# Interface swaps in a minibinder against aminoglycoside-2''-adenylyltransferase

The binder covers a surface of strands, loops and a short stretch of helix, where aromatic side chains lie beside acidic and basic ones. This surface belongs to aminoglycoside-2''-adenylyltransferase, an antibiotic-resistance enzyme from Bacillota.

Target sequence: MKSKDKQTESVSKESFLMIIDLLSDLNIRYWVEGGWGIDVLIGKQTREHRDVDIDFDATHEKELLKKLSEIGYQITIDQRPTRAELYHPNYGNIDIHPFVISESGSVKQANPEGGWFELASDWFTKSHYEGRMIPCVSIEGQRIFHSGYDLRAIDHADLSNLNAAYPQVSEN

Starting binder: QVEFSPELSAAMYRFMRDFQRRKDDGDDKDDDERFSKFRDNFGMTDEEFKEFLRILLKALKKQ

Predicted starting complex, target first:
Amino acid sequence: MKSKDKQTESVSKESFLMIIDLLSDLNIRYWVEGGWGIDVLIGKQTREHRDVDIDFDATHEKELLKKLSEIGYQITIDQRPTRAELYHPNYGNIDIHPFVISESGSVKQANPEGGWFELASDWFTKSHYEGRMIPCVSIEGQRIFHSGYDLRAIDHADLSNLNAAYPQVSEN
Amino acid sequence: QVEFSPELSAAMYRFMRDFQRRKDDGDDKDDDERFSKFRDNFGMTDEEFKEFLRILLKALKKQ
């Protein structure tokens, strides 16, 4: 009876938590961002998510990719060094983004031109979700990460849910 | 050579990821408008904007 006609078009809560447990067991430094990251901050799943977005310690890239491949993920989009997207027929899509930590503690992500995008360390935190303390992008980080492009309808919905849970102090 | 503030860096990284996703989906209408709007929203200098466009073009070639 278990239907597979969606062919894992979404990352379920169960699949999300499996991925979180995998990253924790590998002892890889990471943060959840994107739509699942917002639901972690809110403390409940607010919608179906097509993917899970993971920032991960670049020094563990080979180990992470090897483990993902061993459990059945295949790379579907390869834009390394900035990111890769992988697909699993049962667990859905994972979008992985390597980072390094500078000597000053800032988070750096690869710039395709050979430099670095430097991000503030206070945009990364931990939040409680489903009995776990999950490393994730902070409320401020999520708001800043949504400031740089034309938002799609799903982005507006995510921000609306975040703002309902954590009202902003005056924007005027 | 060109350095970006953390806020501009975050915005550029997210724009780049959205830009790549749109190209993967075949959604490339209004790109010039999106670039100009981004520049204006962040008050980018001409040198910053030129480097931003290089980054976006390089990101497309990494496929």

The 63-residue binder lays its first helix across the target's Phe117, Trp123, Phe145 and Tyr149, while its second and third helices meet neighbouring loops. All structures and binding outcomes here are computed, with no measurements behind them. Each mutant is built on the incumbent, the best design so far, and swapped residues always belong to the binder.

1. Asparagine in place of Asp24, glycine in place of Ala59 and arginine in place of Gln63 leave predicted binding about the same. Position 24 trades a salt bridge with target Arg83 for a hydrogen bond to Gln79, while the other two only graze the target. The starting design stays.

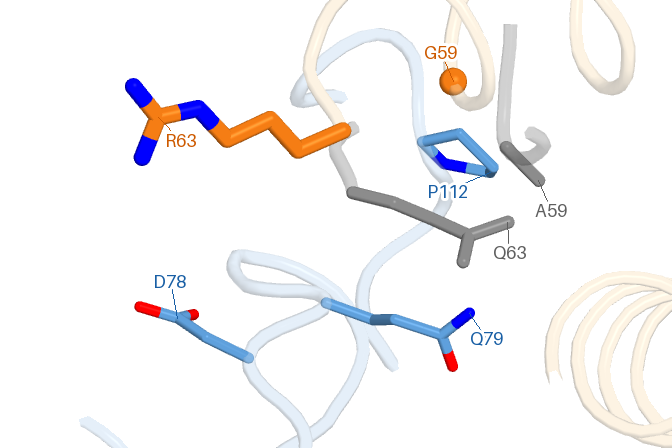
Arg63 and Gly59 near target Asp78, Gln79 and Pro112, with old side chains gray, new ones orange and target residues blue. In every panel, a dashed line is a polar contact in that particular model; only those that persist from model to model count as bonds in the text.

2. With leucine in place of Tyr13, valine in place of Asp18 and methionine in place of Arg54, the predicted effect is neutral. Position 13 loses its hydrogen bond to target His97 but reaches Leu119, and Val18 adds contact with target Arg152. New packing may offset lost polar contacts. Nothing is kept.

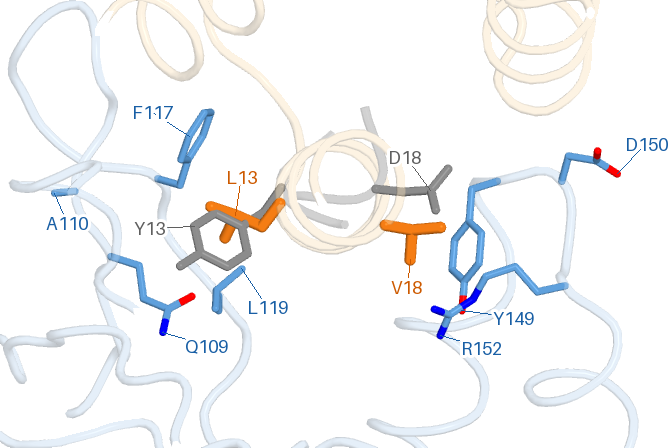
Leu13 and Val18 with target Phe117, Leu119, Tyr149 and Arg152.

3. The mutant with arginine in place of Tyr13, lysine in place of Arg17 and arginine in place of Asp24 is predicted to bind more tightly. Positions 13 and 17 give up hydrogen bonds to target His97. Arg13 now forms salt bridges with target Glu33 and Asp55, and Lys17 with target Asp53 and Asp95. Matching this acidic cluster plausibly outweighs placing Arg24 near the target's positive Arg50 and Arg83. This becomes the incumbent.

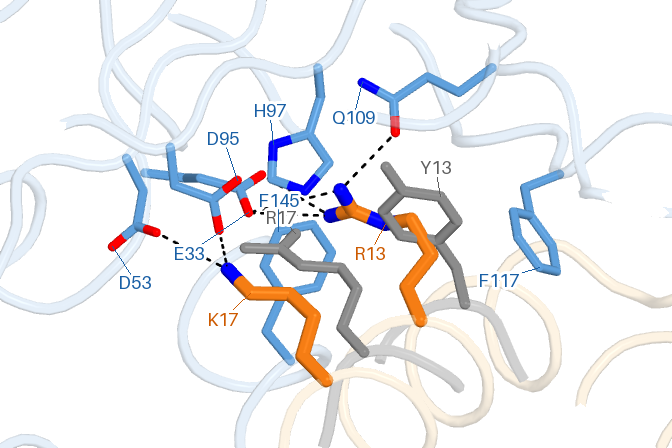
Arg13 and Lys17 with target Glu33, Asp53, Asp95 and His97.

4. Histidine in place of Arg13, with phenylalanine in place of Lys37, is expected to hurt greatly. No reliable complex emerges. Shorter and mostly uncharged, histidine probably cannot sustain the salt bridges to target Glu33 and Asp55, though the swap beside target Tyr149 may contribute.

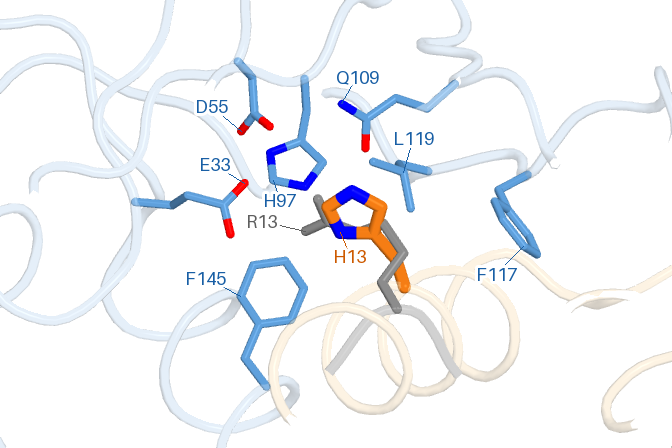
His13 with target Glu33, Asp55 and Gln109.

5. The predicted effect of glutamine in place of Met12 and lysine in place of Arg24 is strongly negative. The binder's placement becomes uncertain. Met12 lay against target Phe117, and Arg24 against target Ile77. Because lysine preserves the charge, putting a polar amide by the aromatic ring seems the likelier cause.

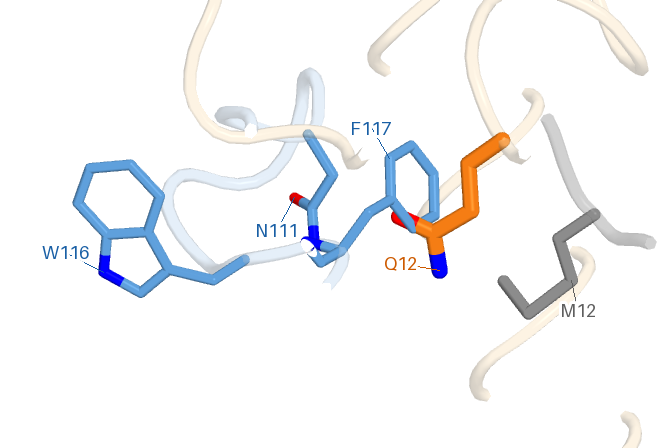
Gln12, overlaid on the incumbent's pose, near target Asn111, Trp116 and Phe117.

6. With glycine in place of Ser9, leucine in place of Met12 and tryptophan in place of Arg34, the modelled interaction gets much weaker. The new contacts cannot be trusted. Ser9 and Met12 both touched target Phe117, and Arg34 paired with target Asp150. Tryptophan cannot supply that charge, and glycine may loosen the helix.

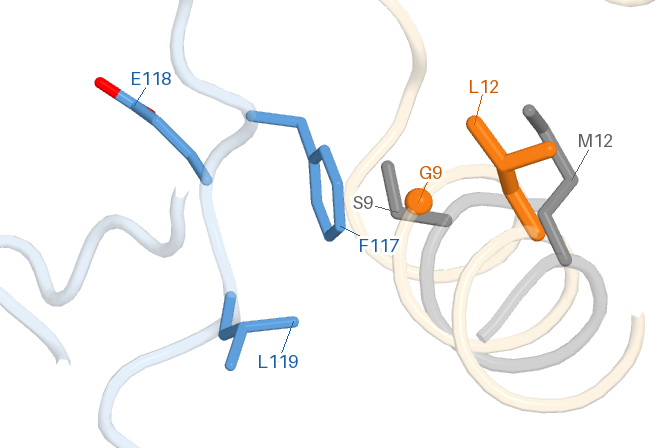
Gly9 and Leu12 with target Phe117, Glu118 and Leu119.

7. Tryptophan in place of Arg13 and tyrosine in place of Asp18 give a mutant predicted to bind far more weakly. It has no dependable bound arrangement. Removing Asp18's charge near target Asp155 apparently cannot compensate for a bulky, neutral ring where arginine met the target's acids.

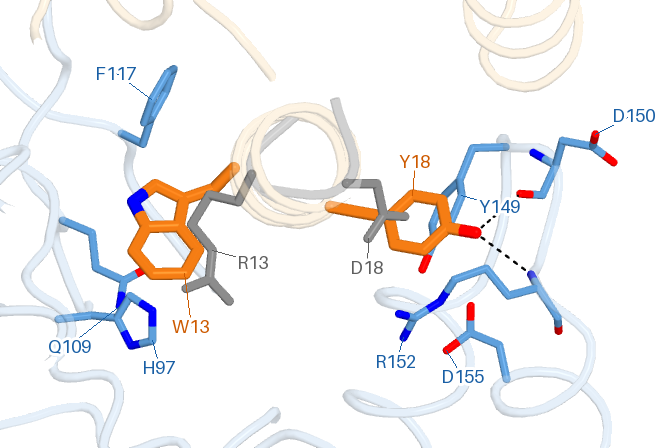
Trp13 and Tyr18 with target His97, Phe117, Tyr149 and Asp155.

8. Together, isoleucine in place of both Ser9 and Met16 and arginine in place of Lys58 are expected to hurt severely. The original residues covered target Phe117, Pro112 and Glu113, but the mutant cannot be placed with confidence. Isoleucine branches near the backbone and may fit this helix face poorly.

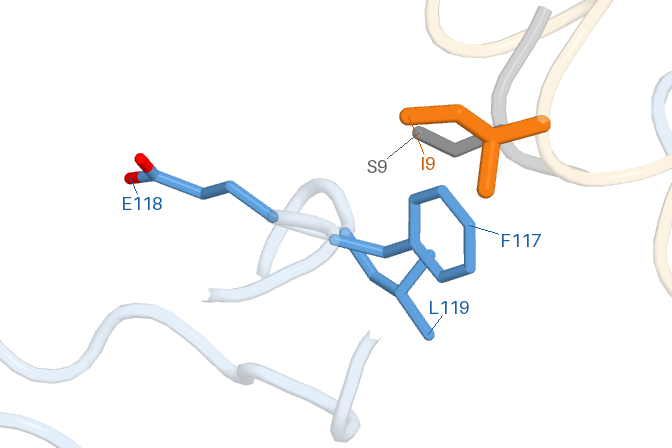
Ile9 with target Phe117, Glu118 and Leu119.

9. For glutamate in place of Arg21, valine in place of Phe38 and histidine in place of Ile55, the predicted effect is negative. Position 21 leaves one like charge, target Arg152, for another, Asp51. Val38 touches target Tyr149 without the former backbone hydrogen bond, and His55 loses contact with target Pro112. Any of these could contribute.

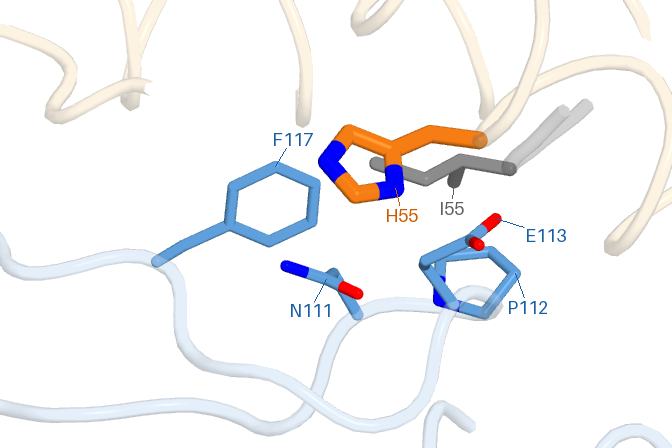
His55 beside target Asn111, Pro112 and Glu113.

10. Threonine in place of Arg14, methionine in place of Arg34 and glutamine in place of Arg54 make the modelled interaction far weaker. No credible pose remains. Arg14 hydrogen-bonded to the backbone of target Phe145, while Arg34 and Arg54 paired with target Asp150 and Glu113. Losing these links together may be too costly.

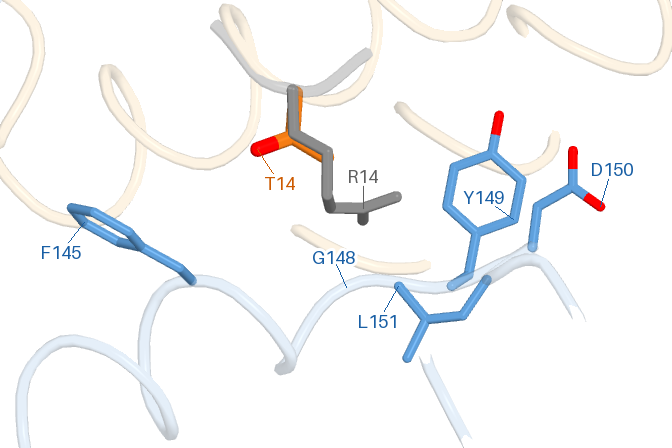
Thr14, overlaid on the incumbent's pose, near target Phe145, Tyr149 and Leu151.

11. With tyrosine in place of Arg13, methionine in place of Phe15 and glutamine in place of Lys37, the binder is predicted to bind more weakly. Tyr13 keeps the hydrogen bond to target Gln109 but forfeits the salt bridges. Met15 gains contact with target Tyr149 and Gln37 bonds to the backbone of target Asp150, apparently too little compensation.

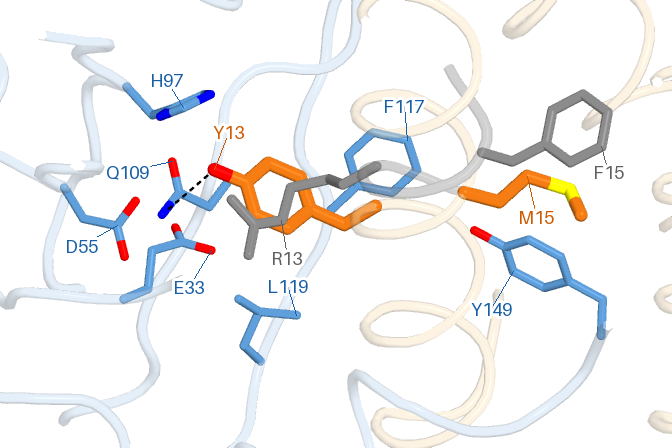
Tyr13 and Met15 with target Glu33, Asp55, Gln109 and Tyr149.

12. Valine in place of Asp18, asparagine in place of Arg24 and glutamine in place of Arg54 have a negative predicted effect. Like-charge pairings at binder positions 18 and 24 disappear, but Asn24 scarcely reaches target Ile77 and Gln54 lacks the salt bridge to target Glu113. Those losses may dominate.

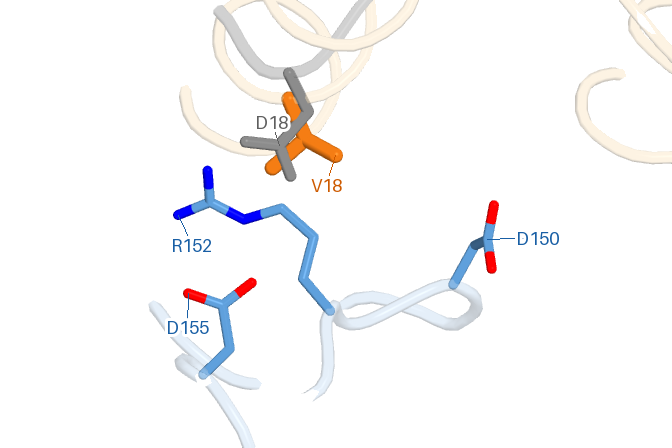
Val18 near target Asp150, Arg152 and Asp155.

13. Combining tyrosine in place of Arg13, asparagine in place of Gln20 and alanine in place of Arg54 is expected to hurt. Tyr13 hydrogen-bonds to target Glu33 and Asp55, perhaps a poor substitute for charge pairing. The shorter Asn20 also loses a hydrogen bond to target Arg83, and Ala54 the salt bridge to target Glu113. Mutant 3 remains the incumbent.

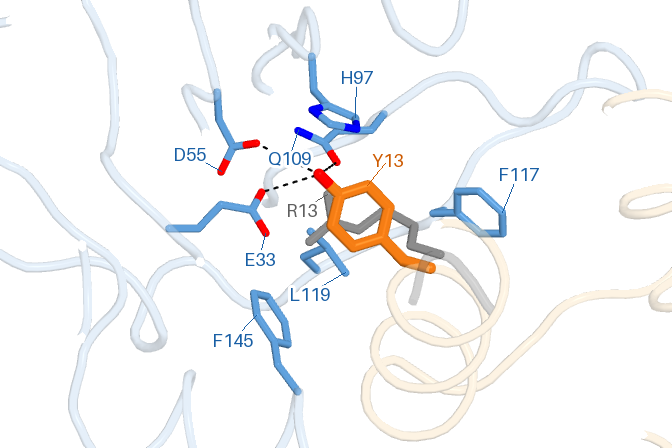
Tyr13 with target Glu33, Asp55, His97 and Gln109.

14. Glutamine in place of Arg13, tyrosine in place of Arg14 and tryptophan in place of Asp18 sharply weaken the modelled interaction. The complex is too uncertain to interpret. Lost charge pairing with target Glu33 and Asp55 is again a plausible cause, and the added rings may crowd the interface.

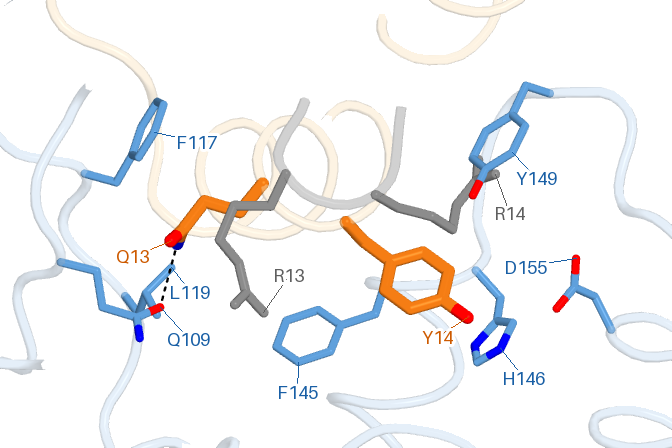
Gln13 and Tyr14 with target Gln109, Phe117, Phe145 and Tyr149.

15. With methionine in place of Phe15 and histidine in place of Phe42, the modelled interaction gets stronger. The contacts do not explain why: neither new residue touches the target steadily, whereas Phe42 rested on target Gly148. Both swaps are carried forward.

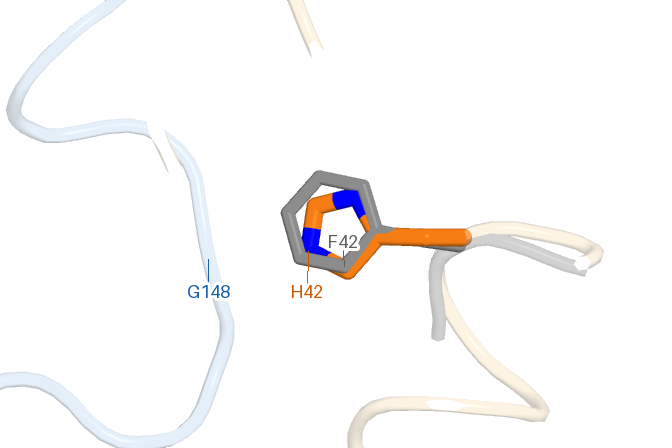
His42 shown with target Gly148.

16. Tyrosine in place of Lys17, with methionine in place of both Lys62 and Gln63, is expected to help. Position 17 exchanges salt bridges to target Asp53 and Asp95 for packing and a hydrogen bond with His97. A neutral ring may also suit the adjacent target Arg83 better than lysine does. Met62 adds contact with target Pro112, while Met63 only brushes target Gln79. This becomes the incumbent.

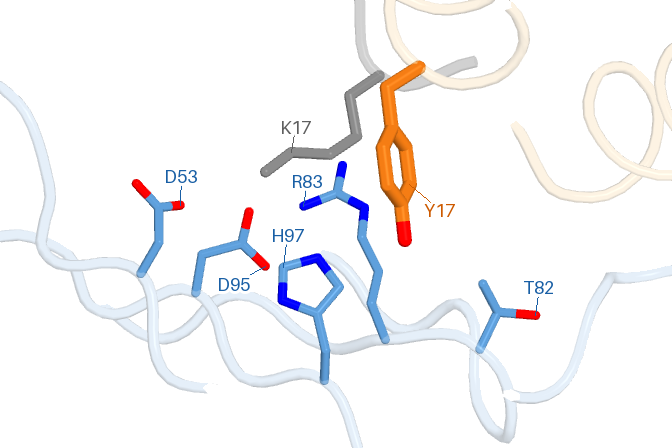
Tyr17 with target Asp53, Arg83, Asp95 and His97.

17. The predicted effect of alanine in place of both Ser9 and Arg14, with glutamine in place of Lys50, is positive. Ala9 stays on target Phe117 but loses a hydrogen bond to the Glu118 backbone. Ala14 rests on target Tyr149, giving up arginine's links to Phe145, Leu151 and Asp155. Position 50 makes no steady contact, while binder Lys37 gains a salt bridge to target Asp150. Small, helix-favoring alanines may let the binder seat better. All three swaps are kept.

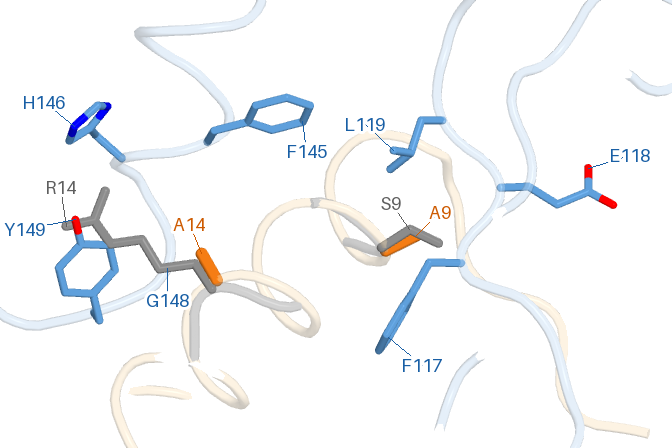
Ala9 and Ala14 with target Phe117, Glu118, Phe145 and Tyr149.

Mutant 17 is the best design overall, combining the swaps of mutants 3, 15, 16 and 17. Its interface is modelled with confidence, and it is predicted to bind far more tightly than the starting design.

Final binder: QVEFSPELAAAMRAMMYDFQRRKRDGDDKDDDERFSKFRDNHGMTDEEFQEFLRILLKALKMM

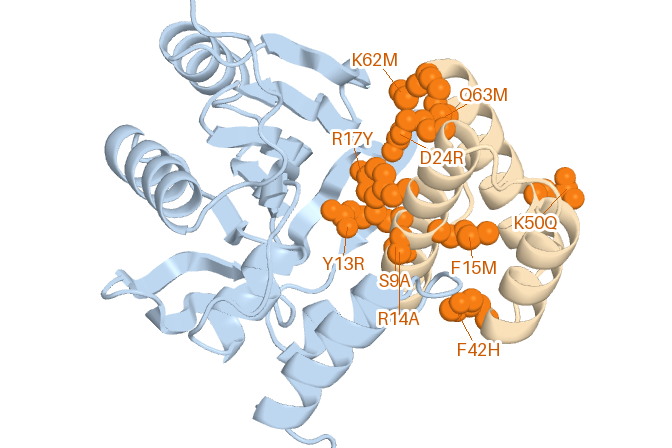
The final complex, with the target pale blue, the binder pale orange and side chains that differ from the start as orange spheres.

The predictions favor a first helix that combines nonpolar packing with a well-placed positive charge. Binder Pro6, Glu7 and Ala10 cover target Trp123, and Met12 and Met16 lie on target Phe117. Small residues suit binder positions 9 and 14. Arg13 reaches target Glu33 and Asp55, while Tyr17 offers a hydrogen-bonding ring to target His97. On the flanks, binder Lys37 and Arg54 pair with target Asp150 and Glu113, and Met62 covers target Gln79 and Pro112.

The predictions disfavor replacing the binder's Arg13, Met12 or Arg34, putting glycine or isoleucine at position 9, or adding large rings at position 18. Because every mutant carries several swaps, these preferences are inferences from combinations.